Target, a DJ-1/PfpI domain-containing protein from Clostridium: MKTKGNLLGAICAGPRFLAKAGVLNDVKYTTSIINWTETHVQNFKEEDPFPRQNFIVDRVVRDKNVITAQGYAFIDFAVEILDYFDGFEDEEDKNNFIKITKGI

Starting binder, a nanobody (VHH): QVQLQESGGGLVQSGGSLRLSCAASRNSSGALKTGWYRQAPGNQRELVASIFAEHPARYVDSVKGRFTISRDIAENTVYLQMNSLNPEDTAVYYCKGIFLGEIFAGLYWGKGTQVTVSS

Backbone model:
């Protein structure tokens, strides 16, 4: 079995680090930082680092080896990471993970 | 990067018990899934037991009731308690972990530990 390549994952405000590194220029992504406000400018002392043309309004976005998610979507985020690495033994394993984690 | 180190393997008589340990080199609070797999000569590597962070464990049918996987988060260690061992349990046992760090996620395997059950 071949090992998957490196995966970059960031959730909520964390995608800012990927933006600063130029990673988001080549992939679709999402982030909880929907807009770059005056507070962000003051706190980080920079203009919007996000390539907004690649921004997707979604709970979780996977493109190539990059997974990003909204802060409230940490379960979706975990599922995508596990899927990337074939970490579910079968569909039952995946469905049970989702059901139990979401409290269904 | 995470390094996984198995220990606790060895030779045991049929009916005996062993406890395997898998120590992670980093804080395992970022572990999404850990598990034990085994491979006997001439066979494919197969799942033995796995556990997600906050979920009931999963076992292959042949070990249900005999093996127990557990975690010690403080020690960054996952255990496999193996009871009522029989010769068919003879294999190299591997630890596997899927971890999420700050911005890197990765799948890691340990080097394996030999378990030999004599009749």
């Amino acid at each position: 079995m071949k090992t998957k390549g490196n995966l970059l994952g960031a959730i909520c405000a964390g995608p800012r680090f990927l933006a600063k590194a130029g990673v988001l220029n080549d992939v679709k992504y999402t982030t909880s930082i929907i807009n770059w406000t005056e507070t962000h400018v003051q706190n980080f002392k920079e203009e919007d680092p996000f390539p907004r043309q690649n921004f997707i309004v979604d709970r979780v976005v996977r493109d190539k080896n990059v997974i990003t998610a909204q802060g409230y979507a940490f379960i979706d985020f975990a599922v995508e990471i596990l899927d990337y690495f074939d970490g579910f033994e079968d569909e039952e394993d995946k469905n049970n993970f989702i059901k139990i984690t979401k409290g269904i | 990067q995470v390094q996984l180190q198995e220990s606790g393997g060895g030779l045991v008589q049929s009916g005996g018990s062993l406890r395997l340990s898998c120590a992670a080199s980093r804080n395992s609070s970022g572990a999404l899934k850990t598990g034990w797999y085994r491979q006997a000569p001439g066979n494919q590597r197969e799942l033995v037991a796995s556990i997600f962070a906050e979920h009931p464990a999963r076992y292959v049918d042949s070990v249900k009731g005999r093996f127990t996987i557990s975690r010690d988060i403080a020690e960054n260690t996952v255990y496999l308690q193996m009871n009522s061992l029989n010769p068919e349990d003879t294999a190299v046992y591997y630890c596997k972990g899927i971890f999420l760090g700050e911005i890197f996620a990765g799948l890691y395997w340990g080097k394996g530990t030999q378990v030999t059950v004599s009749s």

The site on the target has three parts: a strand around Leu7 to Gly9, a hydrophobic helical surface including Ile81, Leu82, Phe85, Phe97 and Ile100, and an acidic patch of Glu89, Asp90 and Asp93. Numbering runs sequentially along each chain and follows no antibody scheme.

All structures and binding changes here are computed, and none is confirmed by measurement. Each candidate mutates the current lead, the best binder so far, beginning with the starting design.

## Position 56

Q: Binder Pro56, in CDR2, rests against target Ile100. How does Pro56Ile rank against the current lead?

A: They look equivalent in predicted binding, so the lead stays. Isoleucine also meets Ile100, suggesting that either nonpolar side chain serves here.

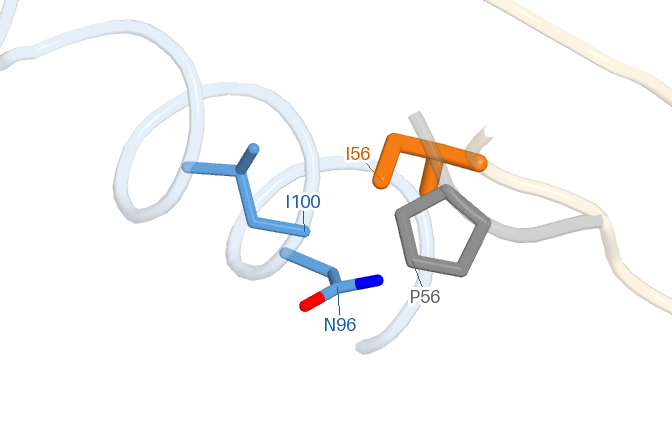
Pro56Ile near target Asn96 and Ile100, with the old side chain gray, the new one orange and target residues blue. These views use one predicted model apiece and draw its polar contacts as dashes; the text follows the consensus of the predictions, so the two can differ.

## Position 107

Q: Binder Leu107, in CDR3, lies against target Phe85. Briefly, what does Leu107Ala do to binding?

A: It is predicted to impair it. Alanine still touches Phe85, and binder Lys96 gains hydrogen bonds to the target backbone, but these probably cannot replace leucine's hydrophobic fit.

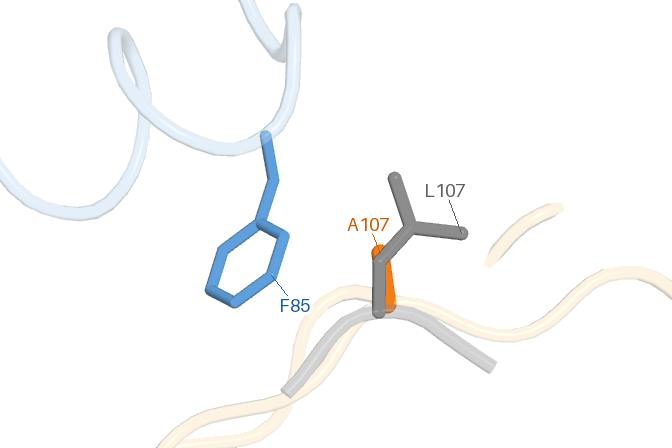
Leu107Ala beside target Phe85.

## Position 106

Q: Binder Gly106, in CDR3, only grazes target Phe85. Does binding survive Gly106Trp intact?

A: No, predicted binding weakens. Tryptophan gains no real contact, while binder Lys33 and Phe52 lose some of theirs. The bulk, or the loss of glycine's backbone freedom, may shift the binder.

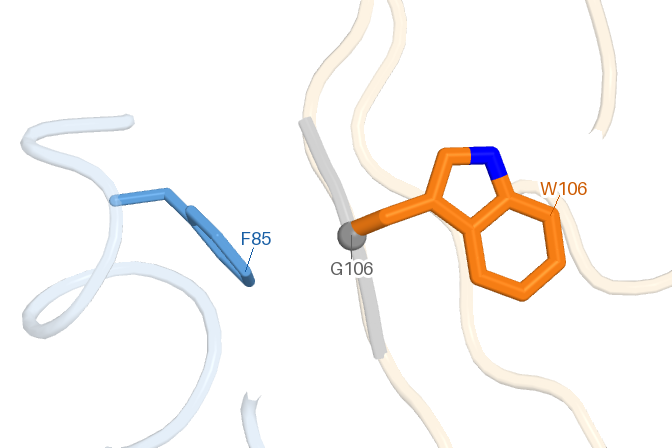
Gly106Trp beside target Phe85.

## Position 32

Q: Binder Leu32, in CDR1, sits against target Ile81 and Leu82. What would you anticipate from Leu32Phe?

A: A decline in predicted binding. The ring keeps Leu82 but misses Ile81, and binder Ile98 loses Leu82. Leucine's branched shape seems to fit this shared surface better.

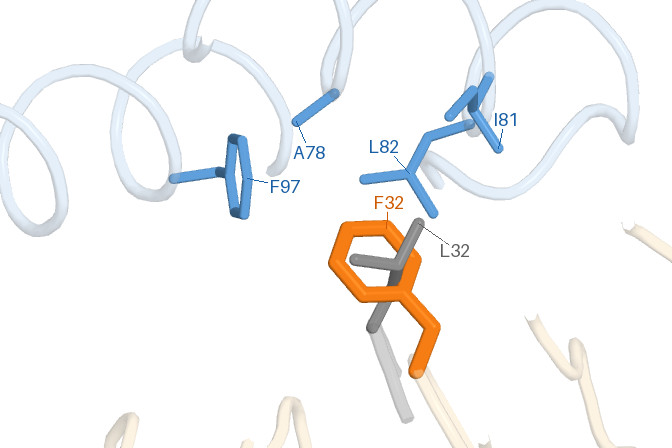
Leu32Phe among target Ala78, Ile81, Leu82 and Phe97.

## Position 103

Q: Binder Ile103, in CDR3, touches target Leu18 and forms a backbone hydrogen bond with target Gly9. Which binds more strongly, Ile103Val or the current lead?

A: Neither, by prediction, so isoleucine stays. Valine keeps both interactions, which suggests that the extra carbon adds little.

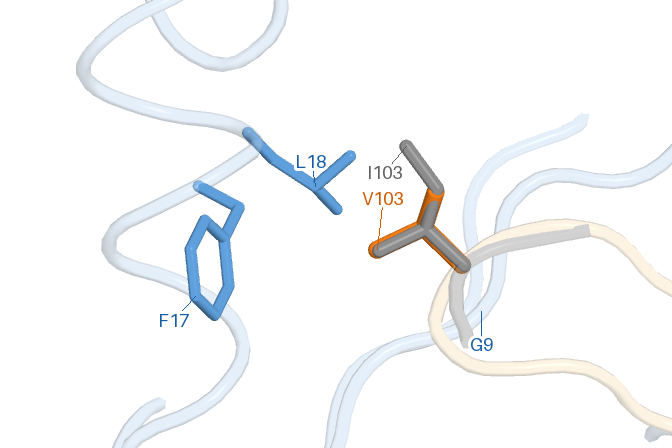
Ile103Val with target Gly9, Phe17 and Leu18.

## Position 100

Q: Binder Leu100, in CDR3, contacts target Ile81. In short, how does Leu100Asp affect binding?

A: Predicted binding falls sharply, and the complex cannot be modelled reliably. The likely cause is the cost of burying a charge against a hydrophobic surface.

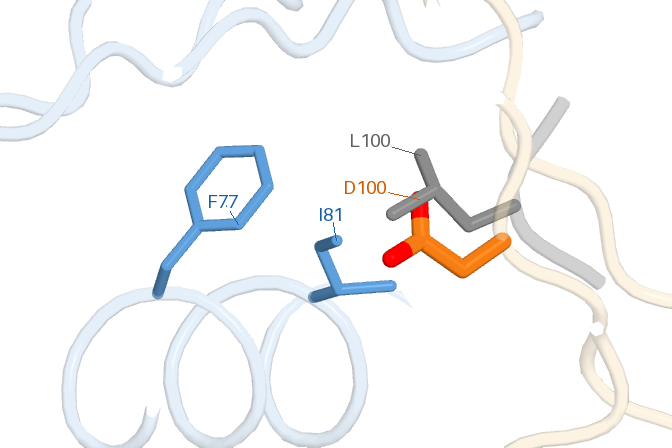
Leu100Asp near target Phe77 and Ile81.

## Positions 105 and 106

Q: Binder Ala105 hydrogen-bonds backbone to backbone with target Leu7 and nestles against Leu7 and Phe85, while binder Gly106 brushes Phe85. Does binding survive Ala105Met with Gly106Phe?

A: No, it is predicted to weaken greatly, with no dependable binding position. The larger side chains may crowd the pairing with the target strand, though neither can be blamed alone.

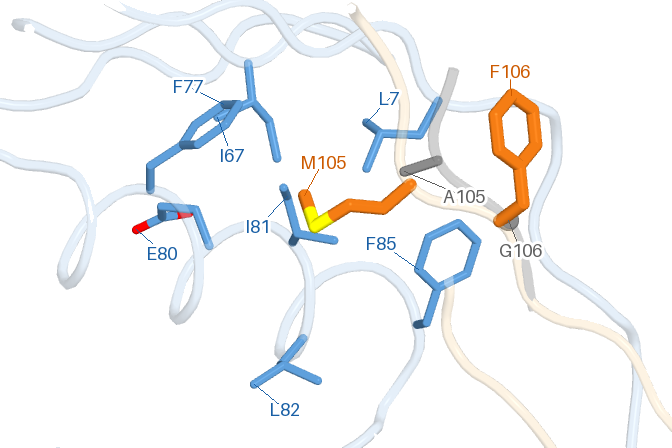
Ala105Met and Gly106Phe laid onto the lead's pose, near target Leu7, Ile81 and Phe85.

## Another pair at 105 and 106

Q: If you tried Ala105Tyr with Gly106Val, replacing the same small residues beside target Leu7 and Phe85, what would you expect?

A: A steep predicted decline, again with an uncertain pose. Both pairs are consistent with a stretch of CDR3 that has little room for bulk.

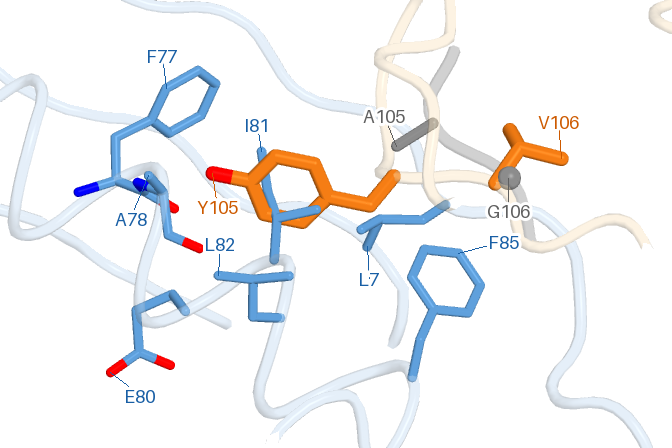
Ala105Tyr and Gly106Val laid onto the lead's pose, near target Leu7, Ile81 and Phe85.

## Positions 53 and 103

Q: Binder Ala53, in CDR2, has no lasting target contact, and binder Ile103 meets target Gly9 and Leu18. How does Ala53Trp with Ile103Phe rank against the current lead?

A: The candidate is predicted to bind more strongly and becomes the current lead. Trp53 reaches target Phe74, Ala78 and Phe97. Phe103 keeps the Gly9 bond and trades Leu18 for target Ala10 and Phe17. Both rings plausibly bury more hydrophobic surface, but their contributions cannot be separated.

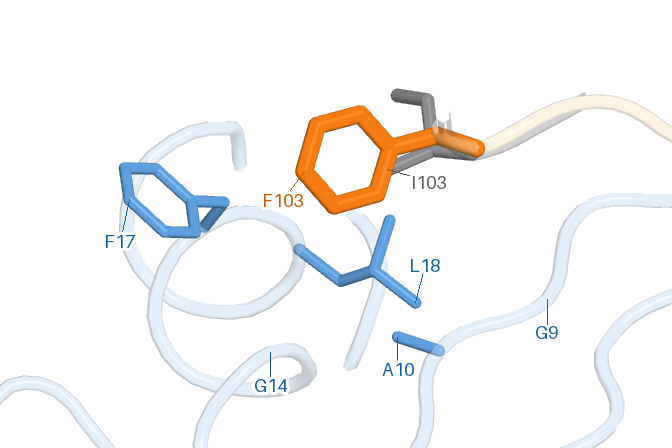
Ile103Phe with target Gly9, Ala10, Phe17 and Leu18.

## Positions 33 and 52

Q: Binder Lys33, in CDR1, forms salt bridges with target Glu89 and Asp93 and a hydrogen bond to the Gly87 backbone. Binder Phe52, in CDR2, lies against target Leu82, Phe88, Asp93 and Phe97. Briefly, what does Lys33Thr with Phe52His do?

A: It severely impairs predicted binding, leaving no trustworthy pose. The pair removes a complementary charge and makes a hydrophobic ring polar, and either change could be responsible.

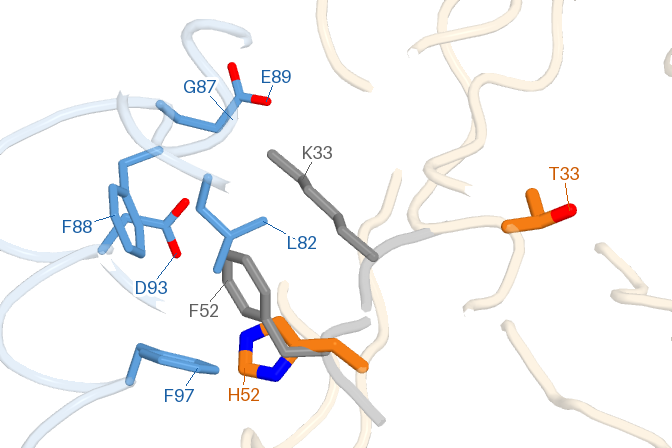
Lys33Thr and Phe52His laid onto the lead's pose, near target Leu82, Glu89, Asp93 and Phe97.

## Position 98

Q: Binder Ile98, in CDR3, touches target Leu82 and Phe85. Does binding come through Ile98Arg intact?

A: No, predicted binding is far weaker, and the binder cannot be placed with confidence. Although the site has an acidic patch, this position faces hydrophobic residues that probably cannot accommodate a long, charged side chain.

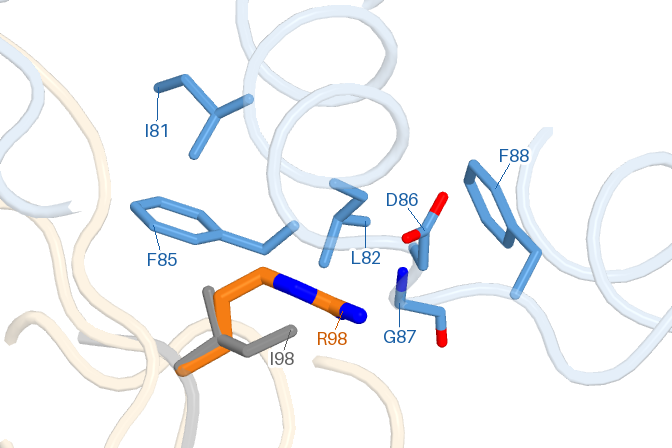
Ile98Arg laid onto the lead's pose, near target Leu82, Phe85 and Asp86.

## Position 52

Q: Binder Phe52 sits among target Leu82, Phe88, Asp93 and Phe97. What would you anticipate from Phe52Trp?

A: A predicted decline. Tryptophan keeps Phe97 and reaches target Ile100 but leaves the others, and binder Lys33 loses its salt bridge to target Glu89. The larger ring seems unable to settle in the same place.

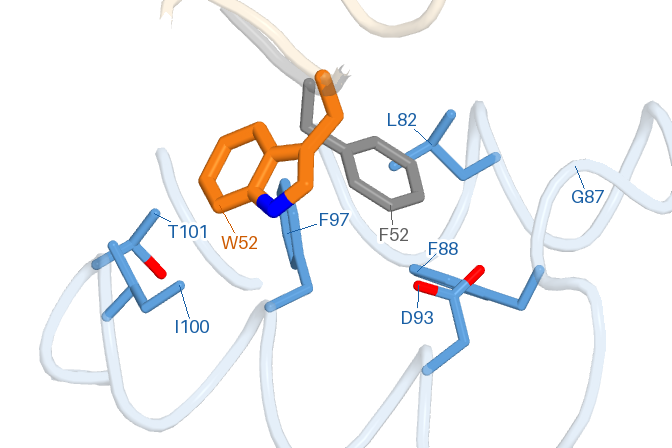
Phe52Trp among target Leu82, Phe88, Asp93, Phe97 and Ile100.

## Position 107 again

Q: Binder Leu107 leans on target Phe85. Which binds more strongly, Leu107Ile or the current lead?

A: The lead, by a wide predicted margin. Isoleucine still meets Phe85, while binder Phe103 loses target Ala10. Branching nearer the backbone may disturb CDR3, but the contacts do not explain so large a drop.

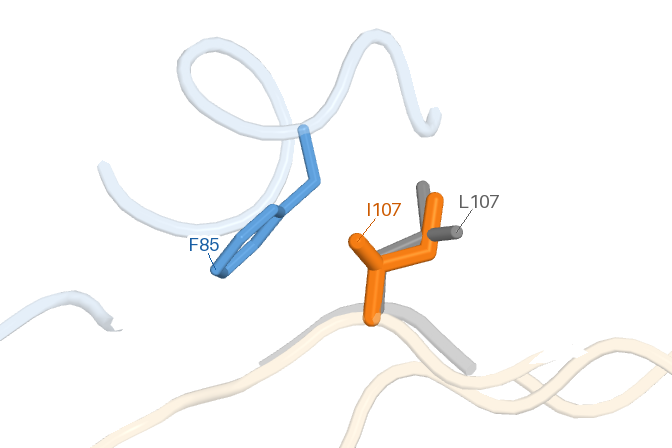
Leu107Ile beside target Phe85.

## Position 58

Q: Binder Arg58, in CDR2, touches target Glu89 and forms salt bridges with Asp90 and Asp93. In brief, what is the effect of Arg58Tyr?

A: Predicted binding is greatly impaired. Tyrosine finds no stable target contact, which suggests that arginine's positive charge and reach matter at the acidic patch.

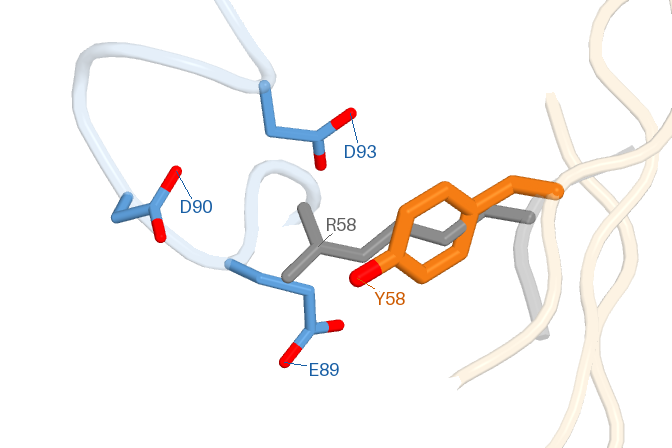
Arg58Tyr near target Glu89, Asp90 and Asp93.

## Position 104

Q: Binder Phe104, in CDR3, rests on target Leu8. Does binding survive Phe104Met intact?

A: Yes, predicted binding is about the same, and the lead is unchanged. Methionine touches target Asn6 as well as Leu8, so a ring appears unnecessary here.

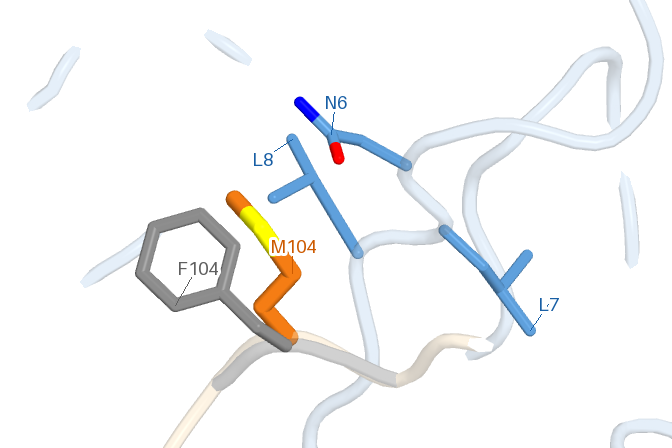
Phe104Met along target Asn6, Leu7 and Leu8.

## Position 30

Q: Binder Gly30, in CDR1, makes no consistent contact with the target. If you tried Gly30Leu, what would you expect?

A: Predicted binding improves, and this candidate becomes the current lead. Leu30 makes no consistent contact either, but others shift. Binder Trp53 gains target Ile104 and a hydrogen bond to Thr101 while losing Ala78, and binder Phe52 trades target Leu82 for Ile100. The effect may be indirect, perhaps through the shape or stiffness of CDR1.

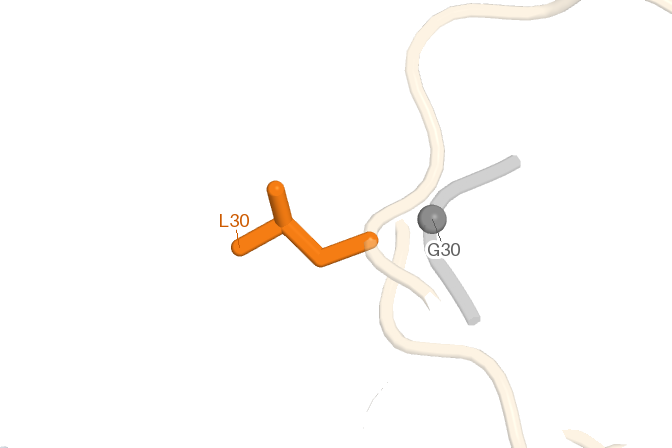
Gly30Leu, with no target residue close enough to draw.

## Positions 104 and 107

Q: Binder Phe104 now only skims target Leu7 to Gly9, and binder Leu107 contacts target Phe85. How does Phe104Gly with Leu107Phe rank against the current lead?

A: The lead is predicted to bind far more strongly, and the candidate's pose is unreliable. Glycine may loosen the strand pairing, or the new ring may fit poorly against Phe85. The pair does not tell us which.

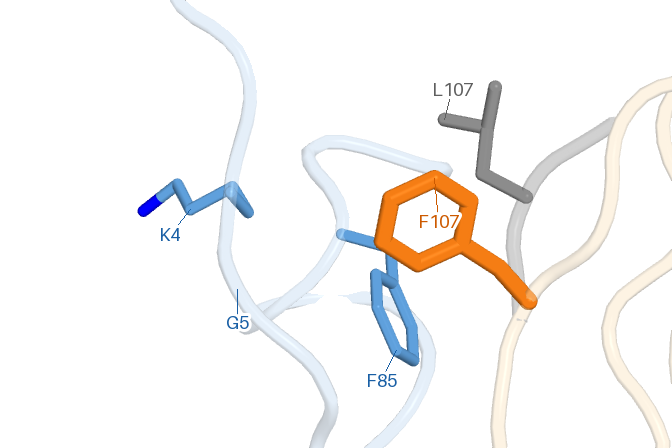
Leu107Phe near target Lys4, Gly5 and Phe85.

## Position 103 again

Q: Binder Phe103 bonds to the backbone of target Gly9 and lies against Phe17. Briefly, what does Phe103Tyr do to binding?

A: Essentially nothing, by prediction, so phenylalanine stays. Tyrosine keeps both interactions, and its hydroxyl seems to be tolerated without adding a bond to the target.

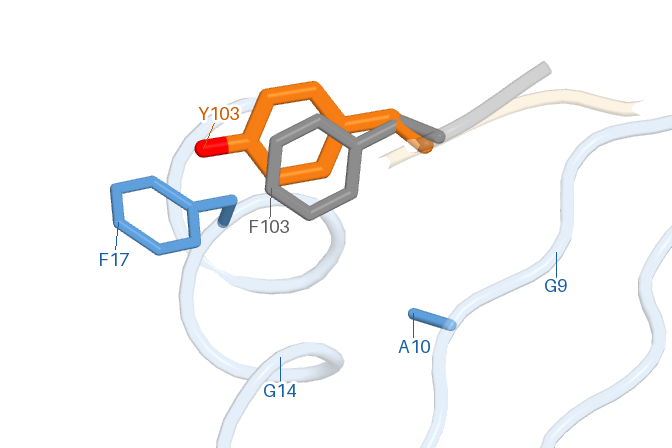
Phe103Tyr with target Gly9, Ala10, Gly14 and Phe17.

## Position 52 again

Q: Binder Phe52 now contacts target Phe88, Asp93, Phe97 and Ile100. Does binding survive Phe52Tyr intact?

A: No, predicted binding weakens, even though tyrosine adds a hydrogen bond to Asp93. Binder Trp53 loses target Ile104, and its bond to Thr101 passes to binder His55. The new bond may not repay this rearrangement and the cost of stripping water from the hydroxyl.

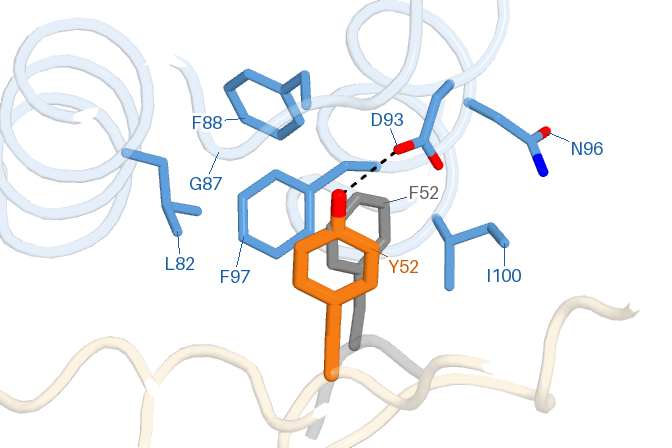
Phe52Tyr among target Leu82, Phe88, Asp93 and Phe97.

## The resulting design

The best design carries Gly30Leu, Ala53Trp and Ile103Phe. It is predicted to bind far more strongly than the starting nanobody, and its interface is modelled with confidence.

Its sequence: QVQLQESGGGLVQSGGSLRLSCAASRNSSLALKTGWYRQAPGNQRELVASIFWEHPARYVDSVKGRFTISRDIAENTVYLQMNSLNPEDTAVYYCKGIFLGEFFAGLYWGKGTQVTVSS

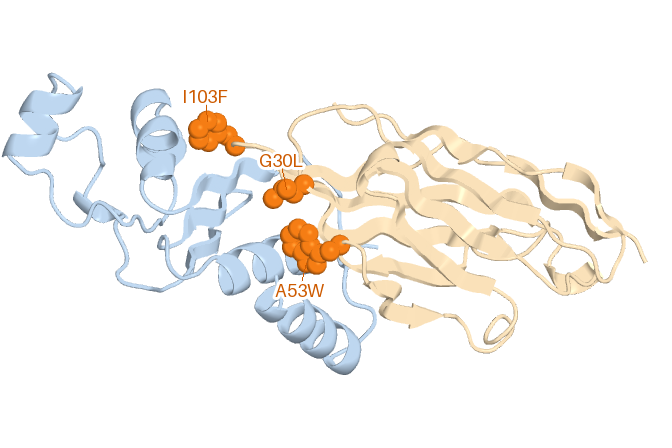
The whole complex, with the target pale blue, the binder pale orange and the side chains changed from the start as orange spheres.

## What this target wants

Along the target strand, the predictions favor a CDR3 that pairs backbone to backbone, binder 103 with target Gly9 and binder 105 with target Leu7. Phenylalanine and tyrosine serve alike at 103, as do phenylalanine and methionine at 104. Small residues are favored across 105 and 106, although 105 is never changed alone.

On the helical surface, they favor closely fitted hydrophobic side chains: binder Leu32, Ile98, Leu100 and Leu107 over target Ile81, Leu82 and Phe85, and binder Phe52 against target Phe88 and Phe97. Binder Trp53 and Phe103 are favored as a pair, and Leu30 appears to help indirectly. At the acidic patch, they favor positive charge from binder Arg58 and probably Lys33.

The changes to avoid, according to the predictions, are charge at binder 98 or 100, larger rings at 52, a ring at 32, bulk across 105 and 106, and replacement of Arg58 or Leu107, the latter even by isoleucine.